The target was a Cds6 C-terminal domain-containing protein from Burkholderiales.

Target sequence: MLLKLGYRVKPADSGPASQEVESTVKAWASAWAAKDVKAYLALYGKEFDPPGSQSRSAWEQERKLKITSKSKIEVRVDGLAVEVAGDKATAKFRQDYKAGALAVSSRKTLELIKRGDQWHIVKETVGG

Starting nanobody sequence: EVQLVESGGGLVQAGGSLRLSCVASGIFFKYADMAWYRQPPGNERDWVATIGEDSTYYADSVKGRFTVSRDNAKNTLYLQMNSLEPEDTATYYCWDDWKYIWGQGTLVTVSS

Structure prediction before any mutation:
């Protein structure tokens, strides 16, 4: 936009919805690191498509067992990039996970939908 | 570049045993959570067993009959299957839950 010619291109990536999604991703990582299984699972929507073609209940049971079995979990989210289109969003970031002797760094993509006032995860993939 | 290669499948009579192997290559296998899944003919993949650093978990349908284990020196995950039933007939897949990688699978057929 030329200011003298009377218009300005609006920044696409700084809206309130983007901040809500960012807060949701941070709450997700925090719940995981706190081993708060109820809060962690509540961030996944009923529409969530679990990886590996497993049922939602099987996925939840395995995630609960894996989280509760660790004495300490560390999760960091770095380089979080959020794109929003209406009631849908994509969050891409680097995830650093540590538990016991395991340390894994990976690119993660979360796809989210907004239902009511809350964003929920509906897809989780690895890679970039 | 993680690669998973399953082996040890075959034909076995009901009541028999098989030991499946999954050789993993790539970074961080030593302590990664790894799992076995199986896909019966015409069905979706079902979770069978998961092994972490210090723990193992089993689906109810295989508990007491199957044992998951690992040999970190060989980067190998094992599934010992005892008291096999015809309902255990499936292609068995090794799964890396951190890389979202499947192997090609190994077919187990249990005859009645």
């Amino acid at each position: 936009m030329l200011l003298k010619l009377g218009y300005r291109v609006k920044p696409a990536d700084s809206g309130p919805a983007s901040q809500e999604v960012e807060s949701t991703v941070k709450a997700w990582a925090s719940a995981w690191a706190a081993k708060d299984v109820k809060a962690y699972l509540a961030l996944y929507g009923k529409e969530f498509d679990p990886p590996g073609s497993q049922s939602r209940s099987a996925w939840e049971q395995e995630r609960k067992l894996k989280i509760t079995s660790k004495s300490k979990i560390e999760v960091r989210v770095d380089g979080l990039a959020v794109e929003v289109a209406g009631d849908k969003a994509t969050a891409k970031f680097r995830q650093d996970y540590k538990a016991g002797a395991l340390a894994v760094s990976s690119r993660k993509t979360l796809e989210l939908i907004k239902r009511g006032d809350q964003w929920h995860i509906v897809k989780e993939t690895v890679g970039g | 570049e993680v690669q998973l290669v399953e082996s040890g499948g075959g034909l076995v009579q009901a009541g028999g045993s098989l030991r499946l192997s999954c050789v993993a290559s790539g970074i961080f296998f030593k302590y990664a959570d790894m799992a076995w899944y199986r896909q019966p003919p015409g069905n979706e993949r079902d979770w069978v067993a998961t092994i972490g650093e210090d723990s193992t978990y089993y689906a109810d349908s295989v508990k007491g009959r199957f044992t998951v284990s690992r040999d970190n020196a060989k980067n190998t995950l094992y599934l010992q299957m005892n008291s096999l039933e015809p309902e255990d007939t499936a292609t068995y897949y090794c799964w890396d839950d951190w890389k979202y990688i499947w192997g090609q699978g190994t077919l187990v057929t249990v005859s009645s």

Every structure and binding outcome described here came from computational prediction, and none was measured.

The first variant carried Tyr100→Arg in the nanobody's CDR3 (numbered sequentially along the chain), and predicted affinity fell steeply. The tyrosine had rested against target Pro51, Thr125 and Val126, whereas with arginine the complex could not be modelled reliably. A flexible, charged side chain was probably a poor match for this largely nonpolar patch. The starting sequence remained the working design.

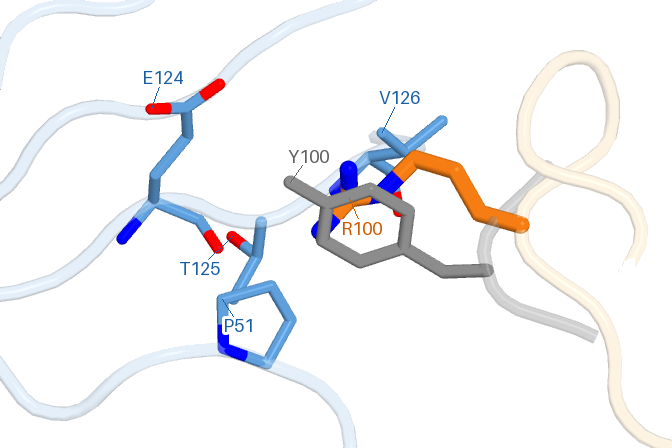
Tyr100→Arg is overlaid on the earlier pose near target Pro51, Glu124, Thr125 and Val126, with the old side chain gray, the new one orange and target residues blue. Only one of the repeated predictions is pictured each time, with dashes for its possible hydrogen bonds; the text counts only contacts that most of the models share.

Asp33→Gln, in CDR1, scored far below the working design. The aspartate had formed salt bridges with target Lys66 and Lys70, and no dependable binding arrangement emerged without it. Glutamine can form hydrogen bonds but cannot offset the charge of those lysines, which suggested that the acid mattered here.

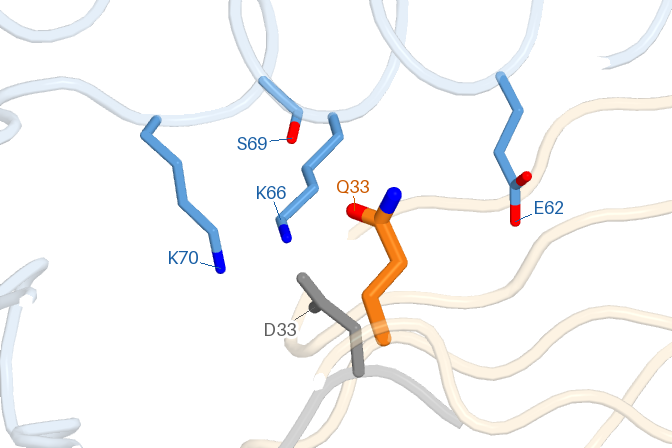
Asp33→Gln is shown with target Glu62, Lys66, Ser69 and Lys70.

With Tyr31→Val, also in CDR1, predicted affinity was essentially unchanged. Tyrosine had covered target Ala101 and Leu102, while the smaller valine reached only Leu102. A hydrogen bond from binder Glu53 to the backbone of target Ala101 disappeared too. A modest nonpolar contact seemed sufficient at this position, but it offered no advantage and tyrosine stayed.

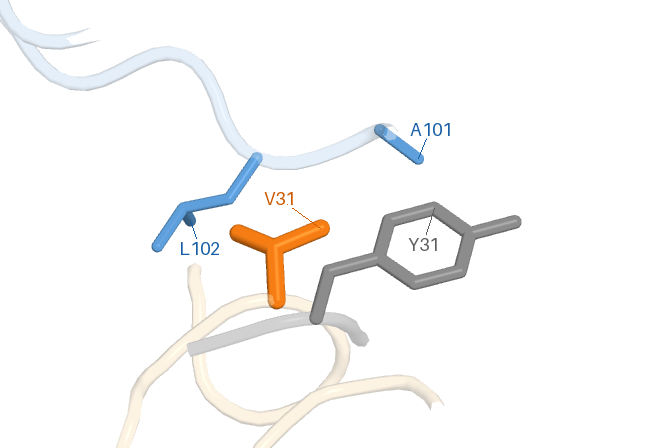
Tyr31→Val appears beside target Ala101 and Leu102.

Trp98→Asp, in CDR3, improved the modelled interface greatly. Tryptophan had lain against target Trp32, Tyr97, Leu102 and Val104, and aspartate exchanged that packing for a salt bridge with target Lys66. Giving up a hydrophobic contact is often costly, so the bulky indole may have fitted less comfortably than its contacts implied, while the small acid suited the nearby lysine. This variant became the working design.

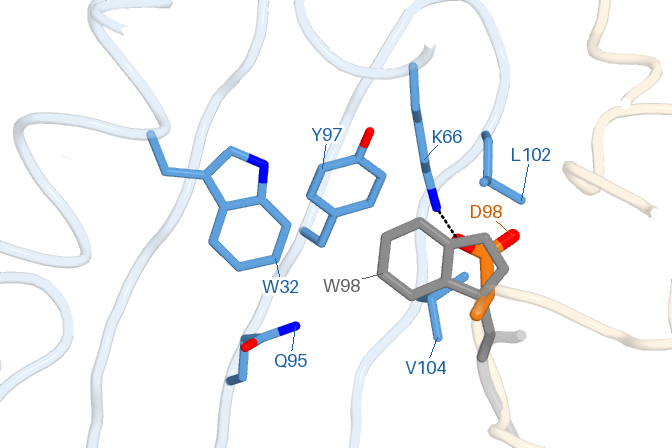
Trp98→Asp is drawn among target Trp32, Lys66, Tyr97, Leu102 and Val104.

The CDR3 combination Trp95→Ile/Asp97→Glu/Lys99→Gln sent predicted affinity sharply down. In the working design, binder Trp95 met target Pro51, binder Asp97 paired with target Arg63 and Lys66, and binder Lys99 only grazed target Val104 and Val126. The variant could not be placed on the target with any certainty. Losing the broad ring or lengthening the acid could each have hurt, but their effects could not be separated.

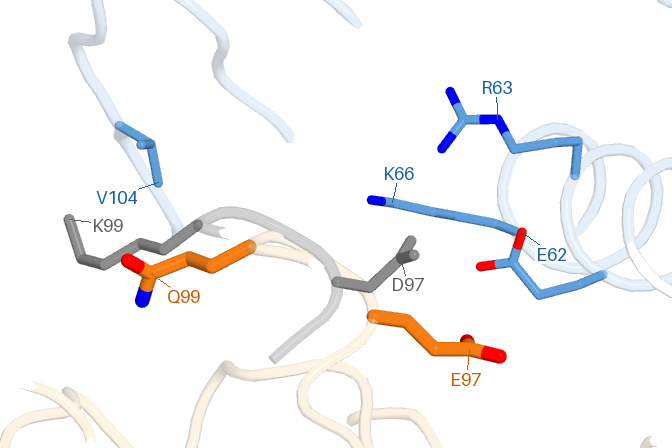
Asp97→Glu/Lys99→Gln is shown with target Glu62, Arg63, Lys66 and Val104.

When CDR2 received Thr50→Val/Tyr57→Leu, the modelled interface deteriorated. Position 50 made only marginal contact with target Glu62 in either form. Leucine at 57 still touched target Leu65 but lost the tyrosine's packing and hydrogen bond with target Ser69. That shorter reach along the target helix was a plausible cause, though the paired substitution left it unproven, and a new contact between binder Trp47 and target Ala58 did not compensate.

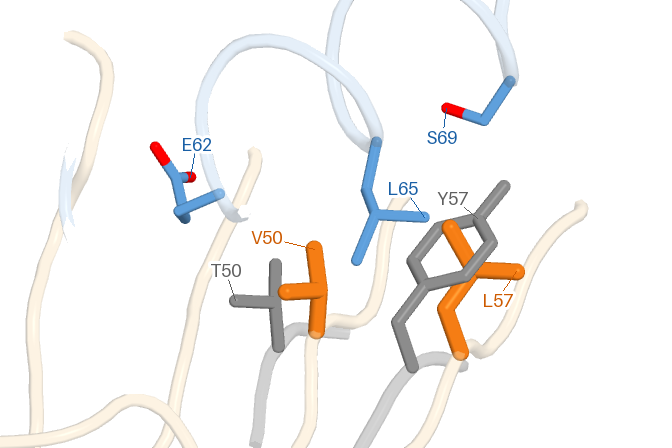
Thr50→Val/Tyr57→Leu appears with target Glu62, Leu65 and Ser69.

Ser55→Lys, in the binder's CDR2, scored about level with the working design and was not kept. Both side chains merely brushed target Ser69. The position appeared to be too peripheral for added length or charge to matter much.

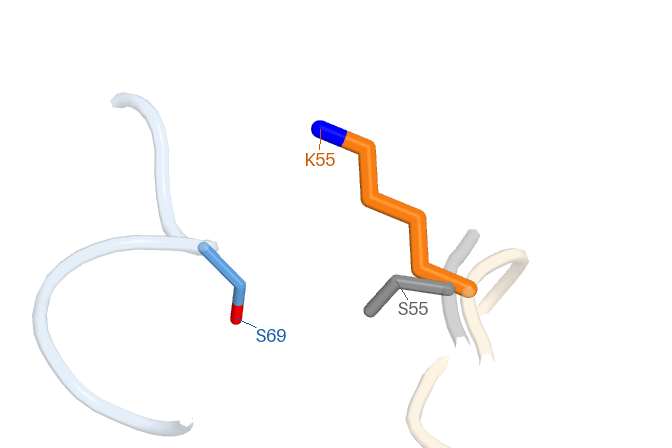
Binder Ser55→Lys is drawn next to target Ser69.

Tyr31→Trp/Tyr100→Arg, spanning CDR1 and CDR3, produced a large fall in predicted affinity. Binder Tyr31 had contacted target Ala101 and Leu102. In this working design, binder Tyr100 lay against target Pro51, Glu124 and Val126 and hydrogen-bonded to that glutamate. Arginine might have been expected to pair with the acid, yet no credible complex resulted. Because it had already been damaging alone, this variant said little about tryptophan at 31.

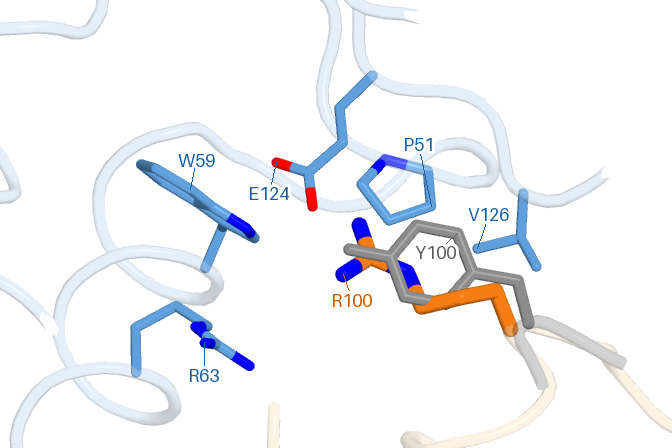
Tyr100→Arg is shown among target Pro51, Trp59, Arg63, Glu124 and Val126.

The variant Tyr57→Lys/Asp98→Ser/Tyr100→His scored far below the working design. Its placement was too uncertain for new contacts to be read. It had altered the ring facing target Leu65 and Ser69, the acid paired with target Lys66 and the ring beside target Pro51 all at once. A lysine near the target's own lysines may have been unfavorable, but no single substitution could be blamed.

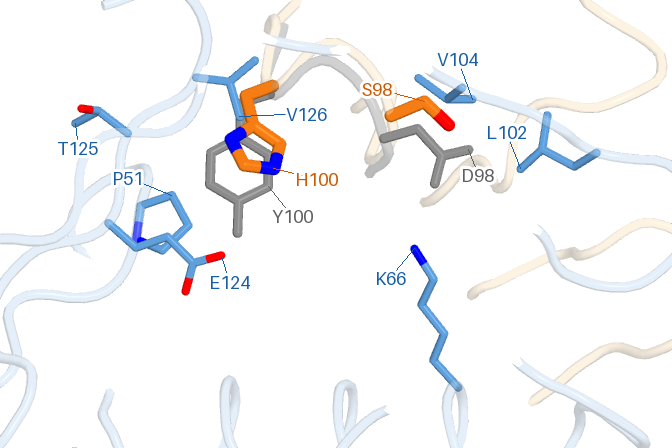
Asp98→Ser/Tyr100→His is overlaid on the earlier pose with target Pro51, Lys66, Leu102, Val104, Glu124 and Val126.

After Asp98→Tyr, predicted affinity held steady. The salt bridge to target Lys66 gave way to packing against target Tyr97, Leu102 and Val104. Binder Tyr37 and Trp47 gained contacts with target Glu62 and Ala58, respectively, and binder Lys99 bonded to the backbone of target Ser105, while binder Glu53 lost its bond to target Ala101. Charge at 98 was therefore apparently not essential, since a polar ring smaller than tryptophan served about as well. Aspartate was retained.

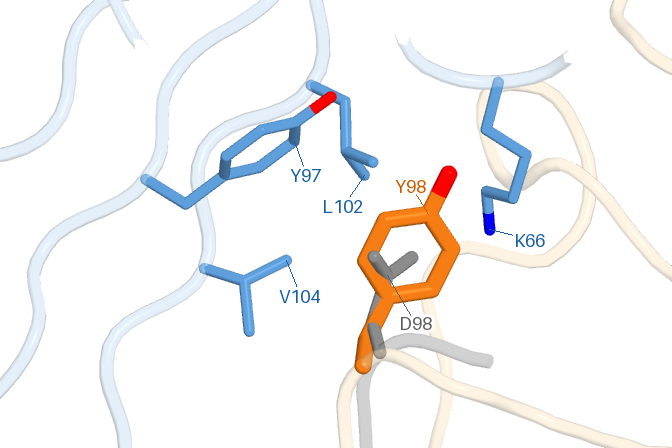
Asp98→Tyr appears with target Lys66, Tyr97, Leu102 and Val104.

Asp97→Ser/Tyr100→Gln left the modelled interface about as good as before. Aspartate had formed salt bridges with target Arg63 and Lys66 but also sat near the like-charged target Glu62, to which serine instead hydrogen-bonded. Glutamine kept contact with target Pro51 and Val126 but not Glu124. Binder framework residues Tyr37 and Arg45 gained packing, while binder Asp33 lost packing on target Lys66 and binder Glu53 lost its hydrogen bond. Relief of repulsion may have balanced the losses, and the working design stood.

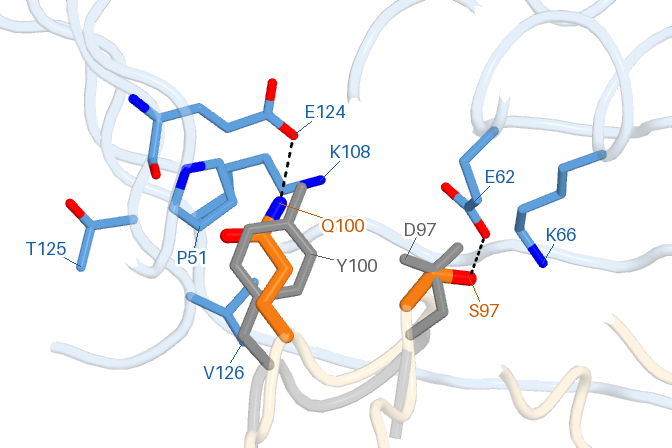
Asp97→Ser/Tyr100→Gln is drawn with target Pro51, Glu62, Lys66, Glu124 and Val126.

With Phe29→Ser/Asp98→Phe, predicted affinity fell. Binder Phe29, in CDR1, had made no consistent target contact, and serine scarcely reached target Leu102. Phenylalanine at 98 gave up the salt bridge and met target Tyr97, Leu102 and Val104, just as tyrosine had done without penalty. These contacts did not explain the decline, which could have reflected the missing hydroxyl or a role for Phe29 in supporting its own loop.

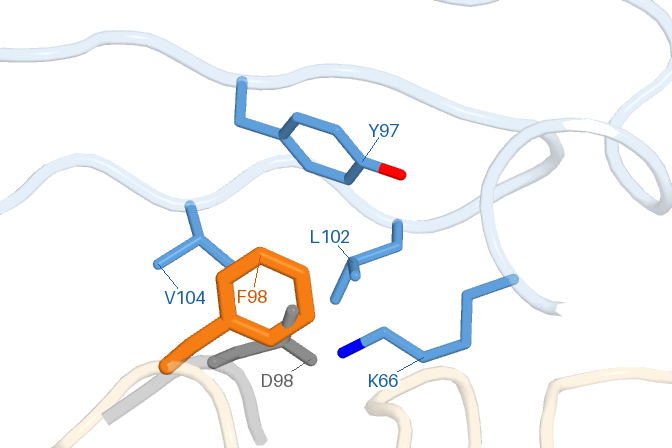
Asp98→Phe is shown beside target Lys66, Tyr97, Leu102 and Val104.

Tyr31→Phe/Asp98→Asn/Tyr100→Leu scored below the working design. Phenylalanine preserved the contacts with target Ala101 and Leu102. Asparagine touched target Val104 but could not form the salt bridge, and leucine lay along target Glu124, Thr125 and Val126 without the tyrosine's hydrogen bond or its contact with target Pro51. The CDR3 losses seemed the likelier cause, although neither substitution was tested alone.

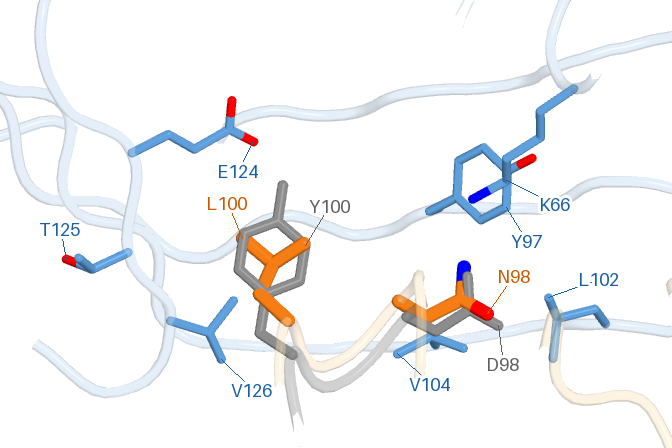
Asp98→Asn/Tyr100→Leu appears with target Lys66, Val104, Glu124, Thr125 and Val126.

Thr50→Ser/Tyr100→Trp raised predicted affinity. Serine, like threonine, hardly engaged target Glu62. Tryptophan gave up the hydrogen bond to target Glu124 but spread across target Pro51, Glu124, Thr125 and Val126. Elsewhere, binder Tyr57 gained a hydrogen bond to target Glu62, and binder Asp98 reached target Leu102. Broader aromatic coverage may have helped, as may a small adjustment around position 50. Both substitutions entered the working design.

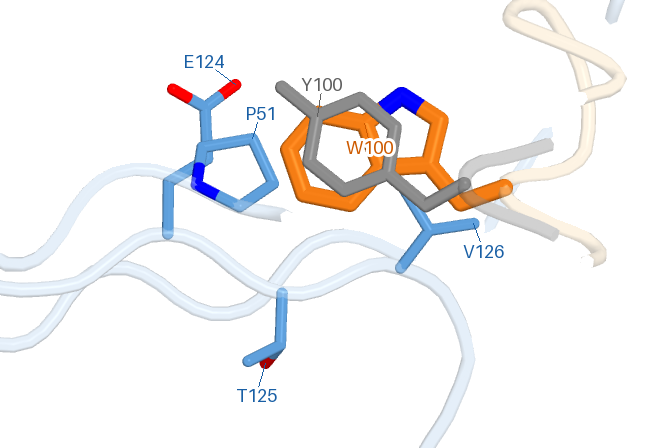
Tyr100→Trp is drawn against target Pro51, Glu124, Thr125 and Val126.

On introducing Glu53→Gln in CDR2, the modelled interface deteriorated severely. Glutamate had hydrogen-bonded to the backbone of target Ala101, and the glutamine variant yielded no trustworthy bound structure. Earlier variants had lost that bond harmlessly, so it could hardly account for the result alone. The negative charge itself may have mattered on a binder facing several basic target residues.

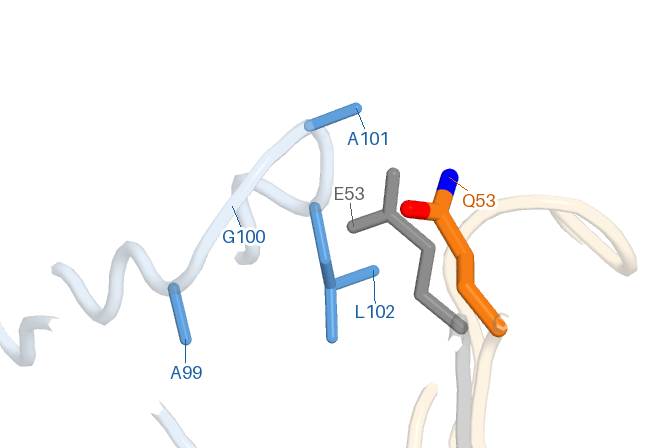
Glu53→Gln is overlaid on the earlier pose beside target Ala99, Gly100, Ala101 and Leu102.

Tyr58→Arg/Asp97→Glu lowered predicted affinity. Position 58, in CDR2, stayed at the fringe of target Leu65. The longer acid at 97 kept its salt bridge with target Lys66 but lost the one with target Arg63, while remaining close to target Glu62. The recently gained contacts of binder Tyr57 and Asp98 also vanished. Glutamate plausibly kept the repulsion with less compensation, although a cost from the arginine could not be excluded.

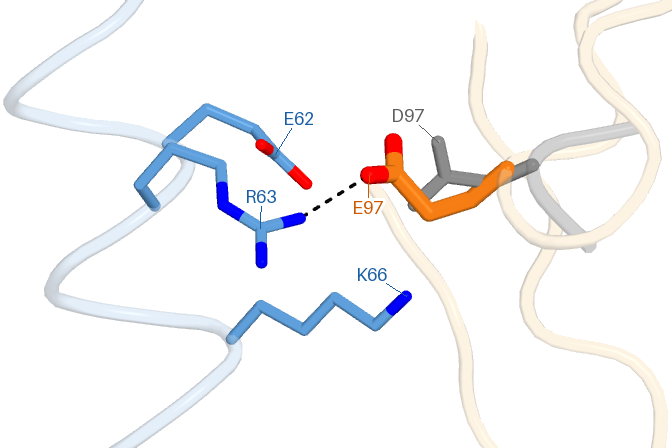
Asp97→Glu is shown among target Glu62, Arg63 and Lys66.

The variant Tyr57→Phe/Asp97→Ser/Trp100→Tyr scored above the working design and replaced it. Phenylalanine lost the hydrogen bond to target Glu62 and settled against target Leu65 and Ser69. Serine surrendered the salt bridges but hydrogen-bonded to target Glu62, bonded through its backbone to target Arg63 and rested against target Lys66. Tyrosine at 100 recovered its bond to target Glu124. Binder Asp98 exchanged contact with target Leu102 for Tyr97, and binder Lys99 met target Val104. Removing an acid from beside target Glu62 may have helped, but the same serine had brought no net gain in another combination, so the credit belonged to the set.

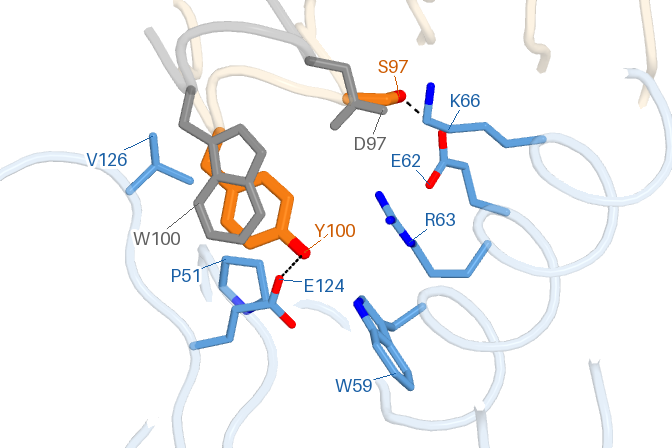
Asp97→Ser/Trp100→Tyr appears with target Pro51, Glu62, Arg63, Lys66, Glu124 and Val126.

That variant was the best overall, with predicted affinity far above that of the starting nanobody and a confidently modelled interface. It carried Thr50→Ser/Tyr57→Phe/Asp97→Ser/Trp98→Asp, position 100 having returned to tyrosine.

Final sequence: EVQLVESGGGLVQAGGSLRLSCVASGIFFKYADMAWYRQPPGNERDWVASIGEDSTFYADSVKGRFTVSRDNAKNTLYLQMNSLEPEDTATYYCWDSDKYIWGQGTLVTVSS

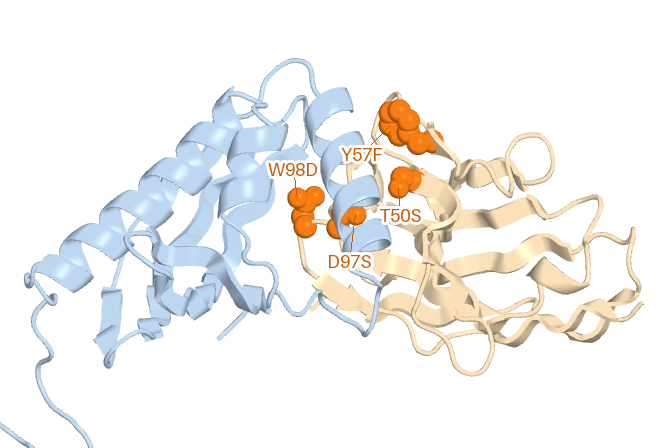
The whole final complex is shown with the target pale blue, the binder pale orange and the side chains that differ from the start as orange spheres.

Taken together, the predictions favored a binder that met the target's lysines with acids: Asp33 facing target Lys66 and Lys70, and Asp98 facing Lys66, with tyrosine a comparable alternative at 98. They also favored keeping binder Glu53. At binder position 97, where target Glu62 lay among basic residues, the best combination used a small, neutral hydrogen-bond donor. Aromatic rings suited the less polar patches, with phenylalanine or tyrosine at 57 against target Leu65, and tyrosine or tryptophan at 100 against target Pro51 and Val126. Binder Trp95 also covered that proline. Framework residues Tyr37, Glu44, Arg45, Trp47 and Trp102 lined the target's Pro51 to Ser55 loop and the following helix, though they were never varied.

Binder positions 31 and 55 tolerated valine and lysine, respectively, without benefit. The predictions argued most clearly against arginine at 100, tryptophan at 98 and glutamine in place of the acids at 33 or 53. More tentatively, since these appeared only in combinations, they disfavored glutamate at 97 and a nonaromatic side chain at 57.